The starting design is a 92-residue minibinder modeled against the tellurite resistance protein TerB from Nonlabens. Its first helix lies along a largely helical patch of the target, with support from the following loop and second helix.

Starting design: SRRRRRARKQMEILYRWVISAIRRGRFNADSMRFFAREVKDILGLSGGEFRRTMDRAVRDFRRELSPREFDIFMYYYRLFLADPANAEFFRD

Target: MDSKEHGKRFAHMSALVFASHMDGDICDKEKDILKGIAKKLKISEDDFSMLIENPEKYPVEKTTIVSKQMRRLYEMFHIIFADHVIDEQERKMVYNYALEIGMPPQRAARIIEKSIQLFEGKFSFEEYNMIVSHR

Folding the sequences together gives this model.
């Protein structure tokens, strides 16, 4: 894994941790979920502890550019859905992530529901975007 | 036209998704409803057009899927048809 790819994974991890703290301290269940994701992203235990203890250290850069929003979501779903069916807590975490990268709430909800259904297919970003961004 | 070409591509992606989900053992009632919703929305179908389009999709899947795979699709399609909540798909 090159340093550019590692940097992307770290950015996704930090954004997810930040988004999970939107409504206060995270619970033990949320922390366990985040720890599992950190392992998938090959984030060290030291880095994970630092992010959890300092959630605002790496604030998420919002964007109104839809293609950038969609690519970030595509990458996040690829990480989360790699080996299991998404549960309700994970759905909330991804929804908060979508808000933090700049998606309006109604669009975030719609796009996430479509993404959950489409996850089982192995699609390029372009194919994913054609279905999920429709309407 | 560009719009017609885009819709055709979207339908091809959806068909591939259905086949993939069936082959991986992940196709279920939610999958069926999602497929139906996207078909109706992408193509802008009336209730009558939706029925005809789904009839065509059934024939396409019969040709593309193995008999066992097709039985899985039809099991969930029959559940979809039997659910009163889905009657809206067949109305204008």
């Amino acid at each position: 894994m090159d340093s550019k790819e590692h940097g992307k994974r770290f950015a996704h991890m930090s954004a997810l941790v930040f988004a999970s703290h939107m409504d206060g301290d995270i619970c033990d269940k949320e922390k366990d979920i985040l720890k599992g994701i950190a392992k998938k992203l090959k984030i060290s235990e030291d880095d994970f502890s630092m992010l959890i203890e300092n959630p605002e250290k790496y604030p998420v850069e919002k964007t109104t550019i839809v293609s950038k929003q969609m690519r970030r979501l595509y990458e996040m779903f690829h990480i989360i859905f790699a080996d299991h069916v998404i549960d309700e807590q994970e759905r909330k975490m991804v929804y908060n992530y979508a808000l933090e990268i700049g998606m309006p709430p109604q669009r975030a909800a719609r796009i996430i529901e479509k993404s959950i259904q489409l996850f089982e297919g192995k699609f390029s970003f372009e194919e994913y975007n054609m279905i999920v961004s429709h309407r | 036209s560009r719009r017609r070409r885009r819709a055709r591509k979207q339908m091809e992606i959806l068909y591939r998704w259905v086949i993939s989900a069936i082959r991986r053992g992940r196709f279920n009632a939610d999958s069926m409803r999602f497929f139906a919703r996207e078909v109706k929305d992408i193509l802008g179908l009336s209730g009558g057009e939706f029925r005809r389009t789904m009839d065509r999709a059934v024939r396409d899947f019969r040709r593309e899927l193995s008999p066992r795979e097709f039985d899985i699709f039809m099991y969930y399609y029959r559940l979809f048809l039997a659910d009163p909540a889905n009657a809206e798909f067949f109305r204008d």

The binder's Ile13 and Trp17 meet a hydrophobic surface formed by the target's Leu118, Phe123, Met130 and Ile131, with salt bridges around it. Below, residues numbered up to 60 are the binder's, and higher numbers are the target's. All structures and binding effects are computed, and none has been tested experimentally. Each design mutates the template, meaning the best design so far, and is compared with it.

## Design 1

Ile13 rests against Phe123, Glu127, Met130 and Ile131, while Arg26 pairs with Glu120. What does p.Ile13Tyr/Arg26Val do?

Prediction: A large loss, with no reliable binding pose. Tyrosine may fit poorly, and valine cannot form a salt bridge, but their effects are inseparable here.

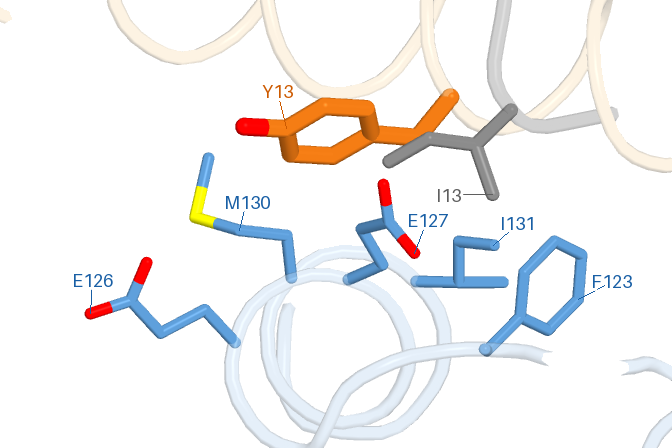
The p.Ile13Tyr mutation near Phe123, Glu127, Met130 and Ile131, with the old side chain gray, the new one orange and target residues blue. In every panel, a dashed line is a polar contact in that particular model; some don't hold up in repeat predictions, and the text doesn't count them.

## Design 2

Leu14 touches Ile131, and Arg16 lies against Phe123 and pairs with Glu127. How does p.Leu14Val/Arg16Tyr fare?

Prediction: It binds worse. Val14 still reaches Ile131, but Tyr16 makes no lasting contact, suggesting that arginine's interactions are missed.

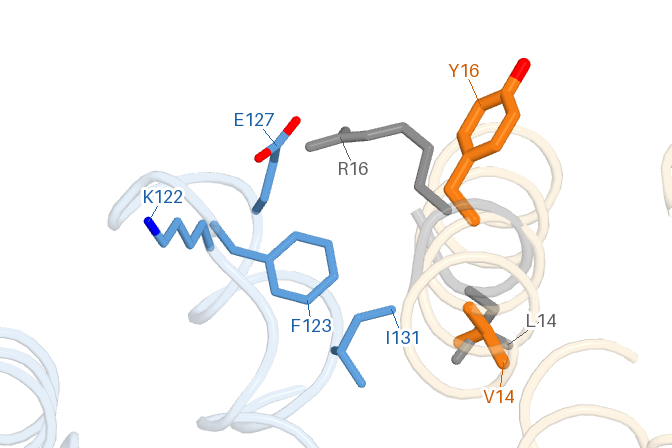
The p.Leu14Val/Arg16Tyr mutations near Phe123, Glu127 and Ile131.

## Design 3

Phe34, in the second helix, covers Lys114, Gln117 and Leu118. What follows from p.Phe34Leu?

Prediction: The mutation is harmless, and the template stays. Leucine gives up Leu118 but keeps the other two, so the ring seems dispensable.

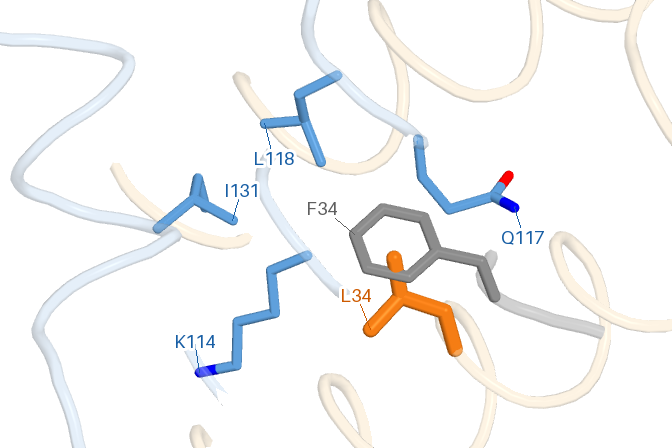
The p.Phe34Leu mutation near Lys114, Gln117 and Leu118.

## Design 4

Trp17 hydrogen-bonds to Gln117's backbone and contacts Gln117, Leu118 and Phe123. Glu38 pairs with Lys114. What about p.Trp17His/Glu38Trp?

Prediction: Very harmful, leaving no dependable pose. Histidine offers less hydrophobic surface and Trp38 lacks the charge; either could be responsible.

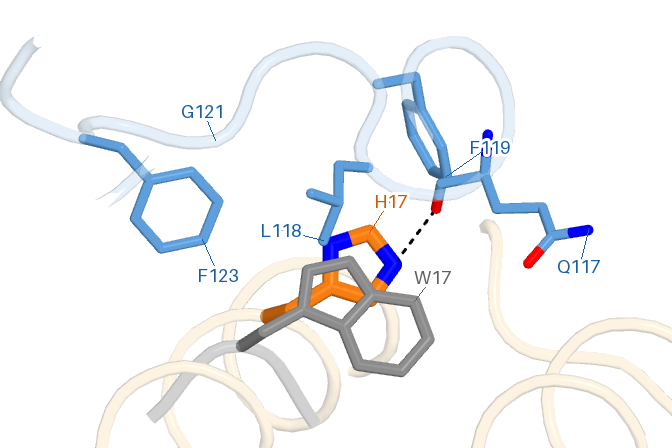
The p.Trp17His mutation near Gln117, Leu118 and Phe123.

## Design 5

Ile13 and Leu14 both touch Ile131. What happens with p.Ile13Leu/Leu14Glu?

Prediction: A large loss, and the binder finds no convincing placement. Charge beside a hydrophobic patch may be costly, as may the altered branching at 13.

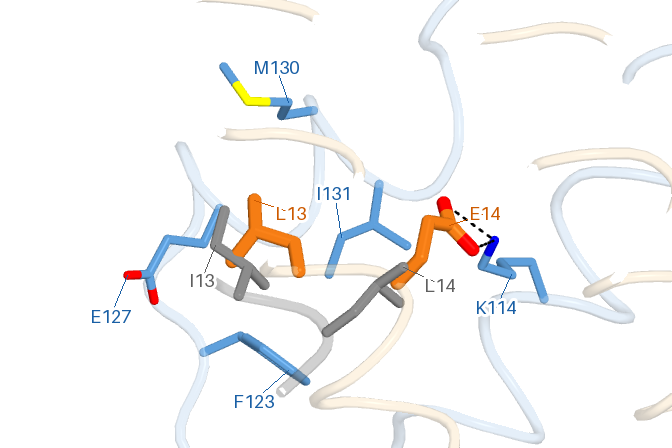
The p.Ile13Leu/Leu14Glu mutations near Phe123, Met130 and Ile131.

## Design 6

Ser31 only grazes Gln117. How does p.Ser31Tyr compare?

Prediction: It binds worse. Tyr31 hydrogen-bonds to Glu120, while Arg26 stops packing there. The ring may intrude on an already occupied site.

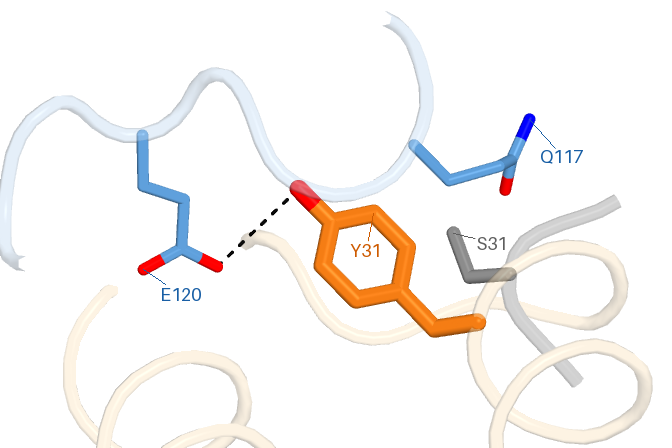
The p.Ser31Tyr mutation near Gln117 and Glu120.

## Design 7

Trp17 spans Gln117, Leu118 and Phe123. What is the effect of p.Trp17Tyr?

Prediction: The mutation is helpful, giving a new template. Tyr17 hydrogen-bonds to Gln117 and packs against it and Leu118. Although the Phe123 contact and Arg26's packing on Glu120 disappear, the smaller ring with its hydroxyl may fit more comfortably.

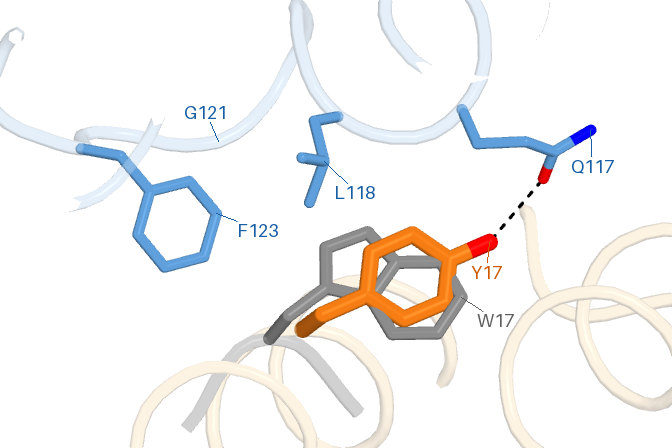
The p.Trp17Tyr mutation near Gln117, Leu118 and Phe123.

## Design 8

Gln10 hydrogen-bonds to Met130's backbone and touches Met130 and Ile131. What does p.Gln10Val change?

Prediction: Binding is about level, so the template stays. Val10 keeps only its packing against Met130, suggesting that the hydrogen bond adds little.

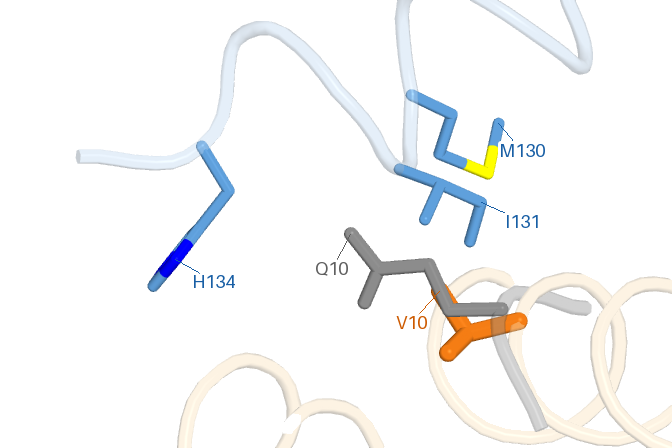
The p.Gln10Val mutation near Met130 and Ile131.

## Design 9

Neither Ser20 in the first helix nor Asp60 in the third holds a lasting target contact. How does p.Ser20Ala/Asp60Glu fare?

Prediction: A gain, and both mutations enter the template. Ala20 brushes Glu120 and Gly121, while Glu60 stays clear. Tyr17 now also reaches Glu120 and Phe123, and Arg26 reaches Val85. Both new residues favor helices and may steady the binder, but neither can be credited alone.

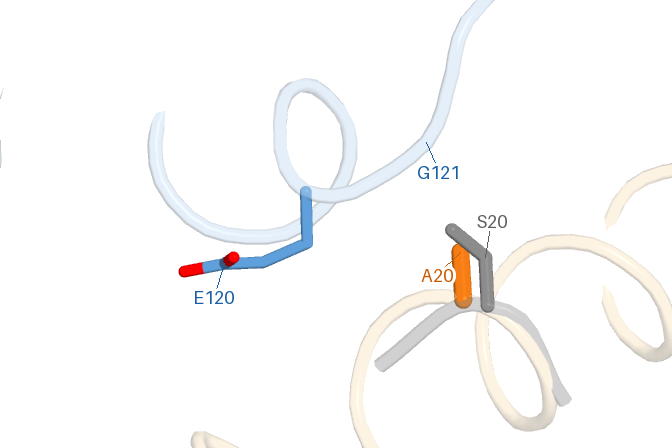
The p.Ser20Ala mutation near Glu120 and Gly121.

## Design 10

Arg24 grips Glu120 through packing, a salt bridge and a backbone hydrogen bond. Ile42 touches Ile131 and His134. What follows from p.Arg24His/Ile42Ser?

Prediction: It binds worse. His24 hydrogen-bonds to Glu120 without the salt bridge, and Ser42 merely skims His134. Lost charge and lost packing may both contribute.

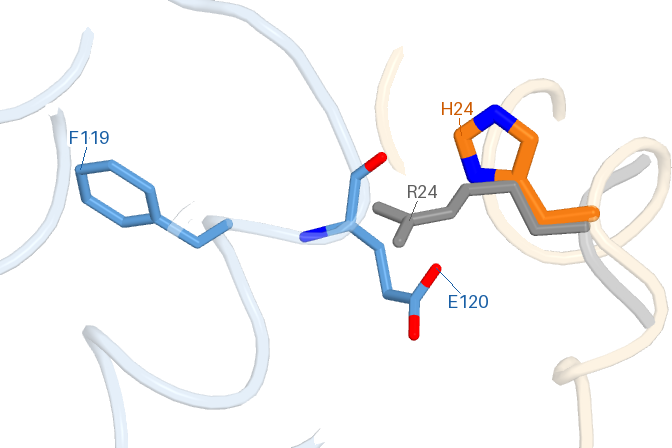
The p.Arg24His mutation near Phe119 and Glu120.

## Design 11

Arg6 leans on Met130, part of the surface around Ile13. What does p.Arg6Leu/Ile13Leu do?

Prediction: The pair is very harmful. Both leucines keep their predecessors' partners, so their own contacts do not explain it. Elsewhere, Arg24 nears the like-charged Lys122, Tyr17 leaves Phe123, and Arg16 loses a hydrogen bond the template makes to Lys122's backbone, hinting at a shifted helix.

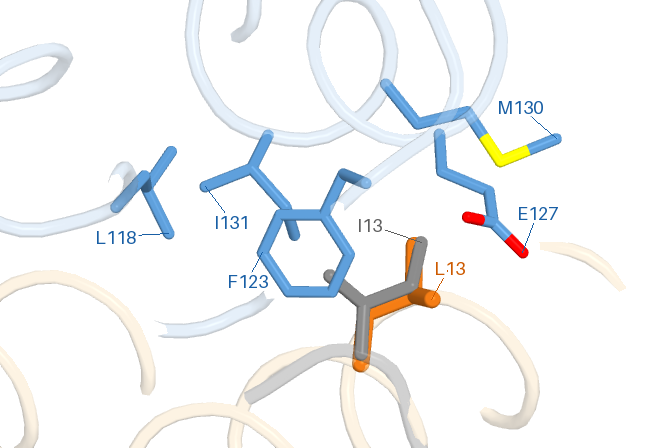
The p.Ile13Leu mutation near Phe123, Glu127, Met130 and Ile131.

## Design 12

Leu14 meets Ile131, and Ala20 lightly touches Glu120 and Gly121. What about p.Leu14Ala/Ala20Tyr?

Prediction: It binds far worse. Ala14 loses Ile131. Tyr20 contacts Glu120 and Gly121 and hydrogen-bonds to Glu120's backbone, but Arg24's salt bridge and Arg16's backbone bond vanish. The ring may displace useful neighbors.

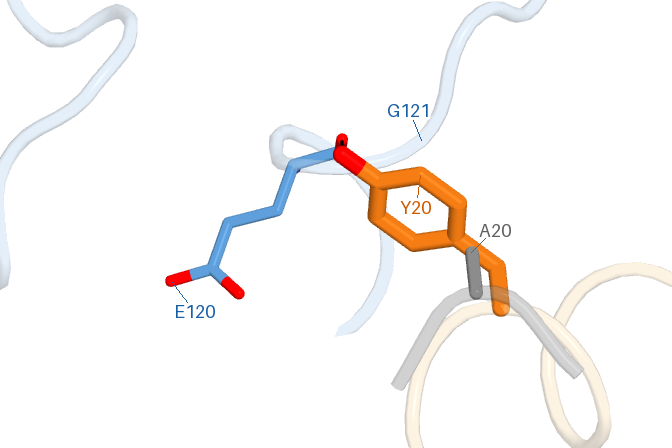
The p.Ala20Tyr mutation near Glu120 and Gly121.

## Design 13

Tyr17 hydrogen-bonds to Gln117 and packs against it, Leu118, Glu120 and Phe123. How does p.Tyr17Leu compare?

Prediction: A loss. Leucine keeps the packing partners but not the hydrogen bond, and Arg16's backbone bond also goes. Hydrophobic contact alone seems insufficient to match tyrosine.

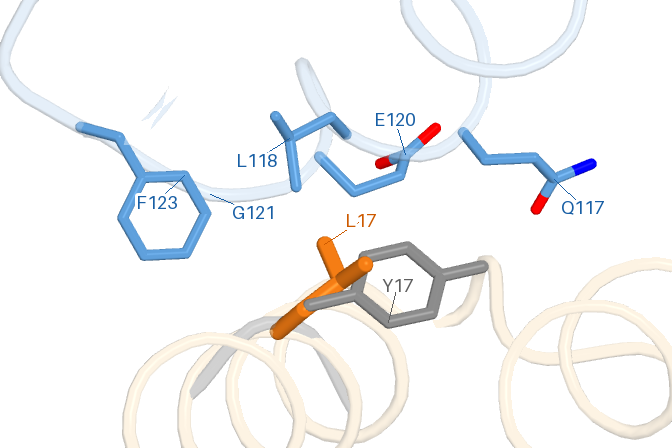
The p.Tyr17Leu mutation near Gln117, Leu118, Glu120 and Phe123.

## Design 14

Arg6 touches Met130, while Tyr17 reaches from Gln117 to Phe123. What happens with p.Arg6Tyr/Tyr17Ser?

Prediction: The combination is harmful. Tyr6 keeps Met130, but Ser17 touches only Phe123. Serine is probably too short to stand in for tyrosine, though Tyr6 may contribute.

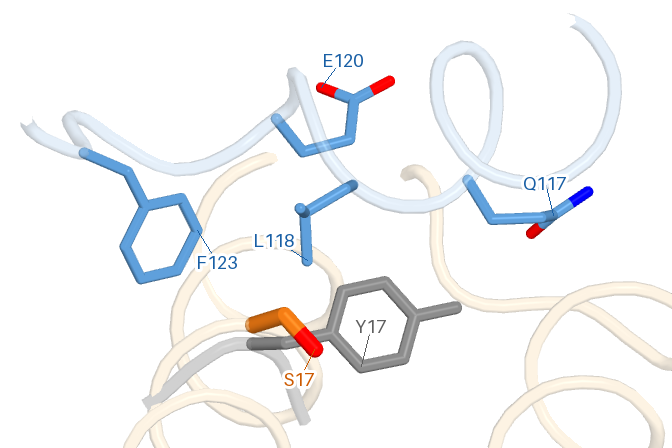
The p.Tyr17Ser mutation near Gln117, Leu118 and Phe123.

## Design 15

Lys9 lies against Met130, and Tyr15 has no stable target contact. What is the effect of p.Lys9Arg/Tyr15Phe?

Prediction: Harmless, with no clear gain, so the template stays. Phe15 remains out of contact. Arg9 keeps Met130 and adds a salt bridge to Glu126, perhaps too exposed to water to matter.

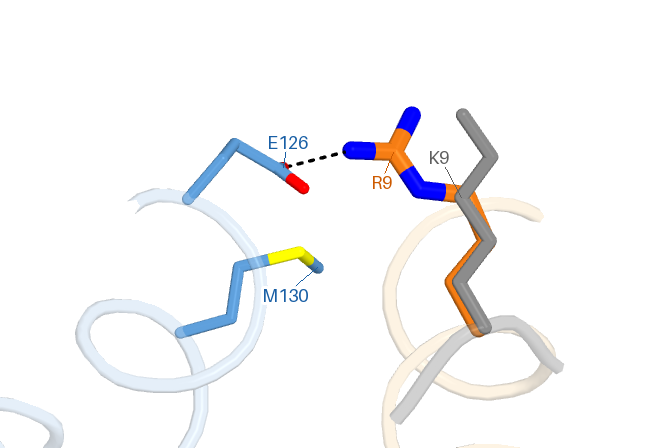
The p.Lys9Arg mutation near Glu126 and Met130.

## Design 16

Arg16 touches Phe123, pairs with Glu127 and hydrogen-bonds to Lys122's backbone. What does p.Arg16Lys do?

Prediction: It binds worse. Lysine keeps the first two interactions but loses the backbone bond, and Arg24's salt bridge also breaks. Arginine's branched tip probably serves several partners better than a single amine can.

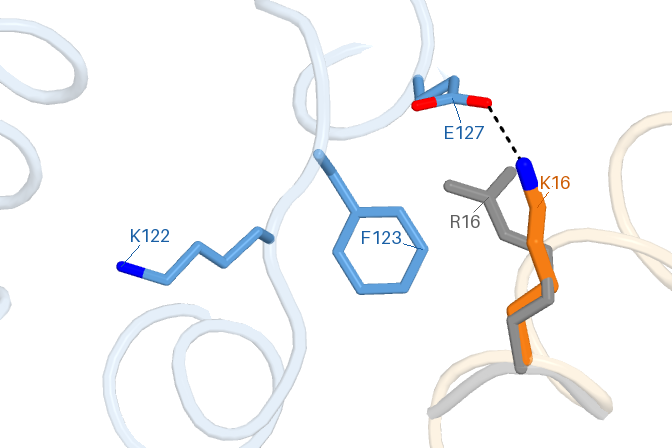
The p.Arg16Lys mutation near Lys122, Phe123 and Glu127.

## Design 17

Ile13 sits among Phe123, Glu127, Met130 and Ile131, while Asp30 just reaches Gln117. How does p.Ile13Asp/Asp30Lys fare?

Prediction: A large loss, without a trustworthy pose. Aspartate would put negative charge against hydrophobic residues and beside Glu127, a likely cause, although Lys30 is not tested alone.

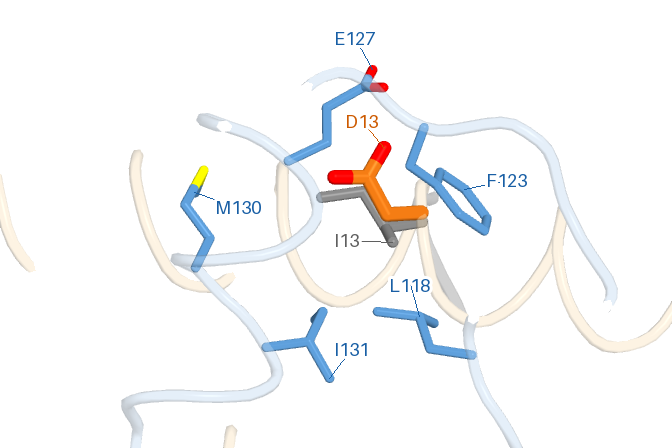
The p.Ile13Asp variant laid onto the template's pose, near Phe123, Glu127, Met130 and Ile131.

## Design 18

Arg16 and Arg24 pair with Glu127 and Glu120, respectively. What follows from p.Arg16Met/Arg24Asn?

Prediction: The pair is harmful. Met16 retains only Phe123, and Asn24 hydrogen-bonds to Glu120. Both salt bridges are gone, and neutral contacts apparently cannot replace them.

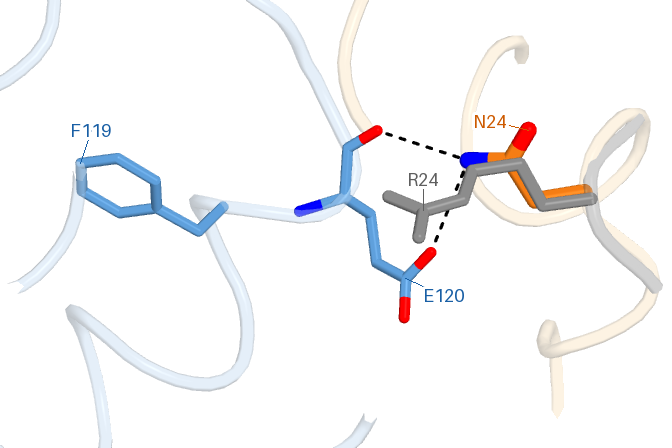
The p.Arg24Asn mutation near Phe119 and Glu120.

## Design 19

Arg6 contacts Met130, and Arg16 engages Lys122, Phe123 and Glu127. What about p.Arg6Tyr/Arg16Phe?

Prediction: It binds much worse. Tyr6 keeps Met130 and Phe16 keeps Phe123, but the salt bridge and backbone bond at 16 are lost. That probably matters, though Tyr6 may share the cost.

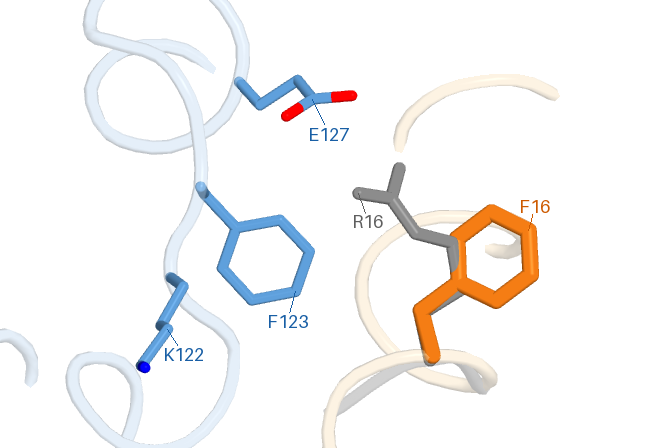
The p.Arg16Phe mutation near Lys122, Phe123 and Glu127.

## The resulting binder

The best overall is design 9, carrying p.Trp17Tyr/Ser20Ala/Asp60Glu. It is predicted to bind far better than the starting design, with a confidently modeled interface.

Final design: SRRRRRARKQMEILYRYVIAAIRRGRFNADSMRFFAREVKDILGLSGGEFRRTMDRAVREFRRELSPREFDIFMYYYRLFLADPANAEFFRD

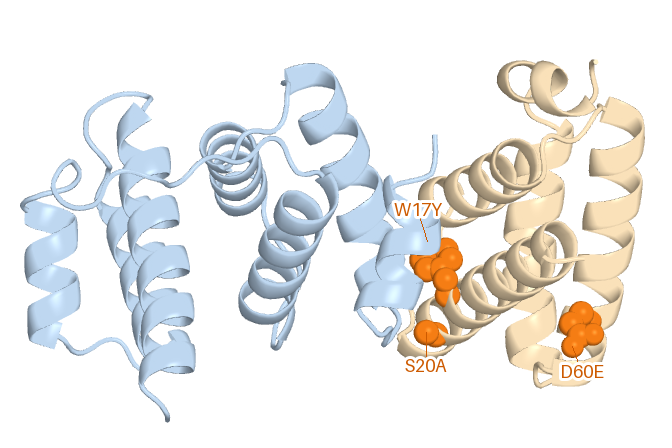
The final complex, with the target pale blue, the binder pale orange and side chains that differ from the start as orange spheres.

The predictions favor a first helix that covers the target's hydrophobic patch and holds the glutamates beside it. Tyrosine is preferred at 17, combining packing with a hydrogen bond to Gln117, and arginine at 16, linking Lys122's backbone, Phe123 and Glu127. Evidence from paired mutations also favors isoleucine at 13, a hydrophobic residue at 14 against Ile131, a small one at 20, and arginine at 24 facing Glu120. The supporting contacts of Arg26, Glu38 and Ile42 seem worth keeping, though none is tested alone.

Positions 9, 10, 15 and 34 tolerate the replacements tried. The predictions argue against charge on the hydrophobic patch, bulky rings at 20 or 31, and assuming that similar side chains, such as lysine and arginine, are interchangeable.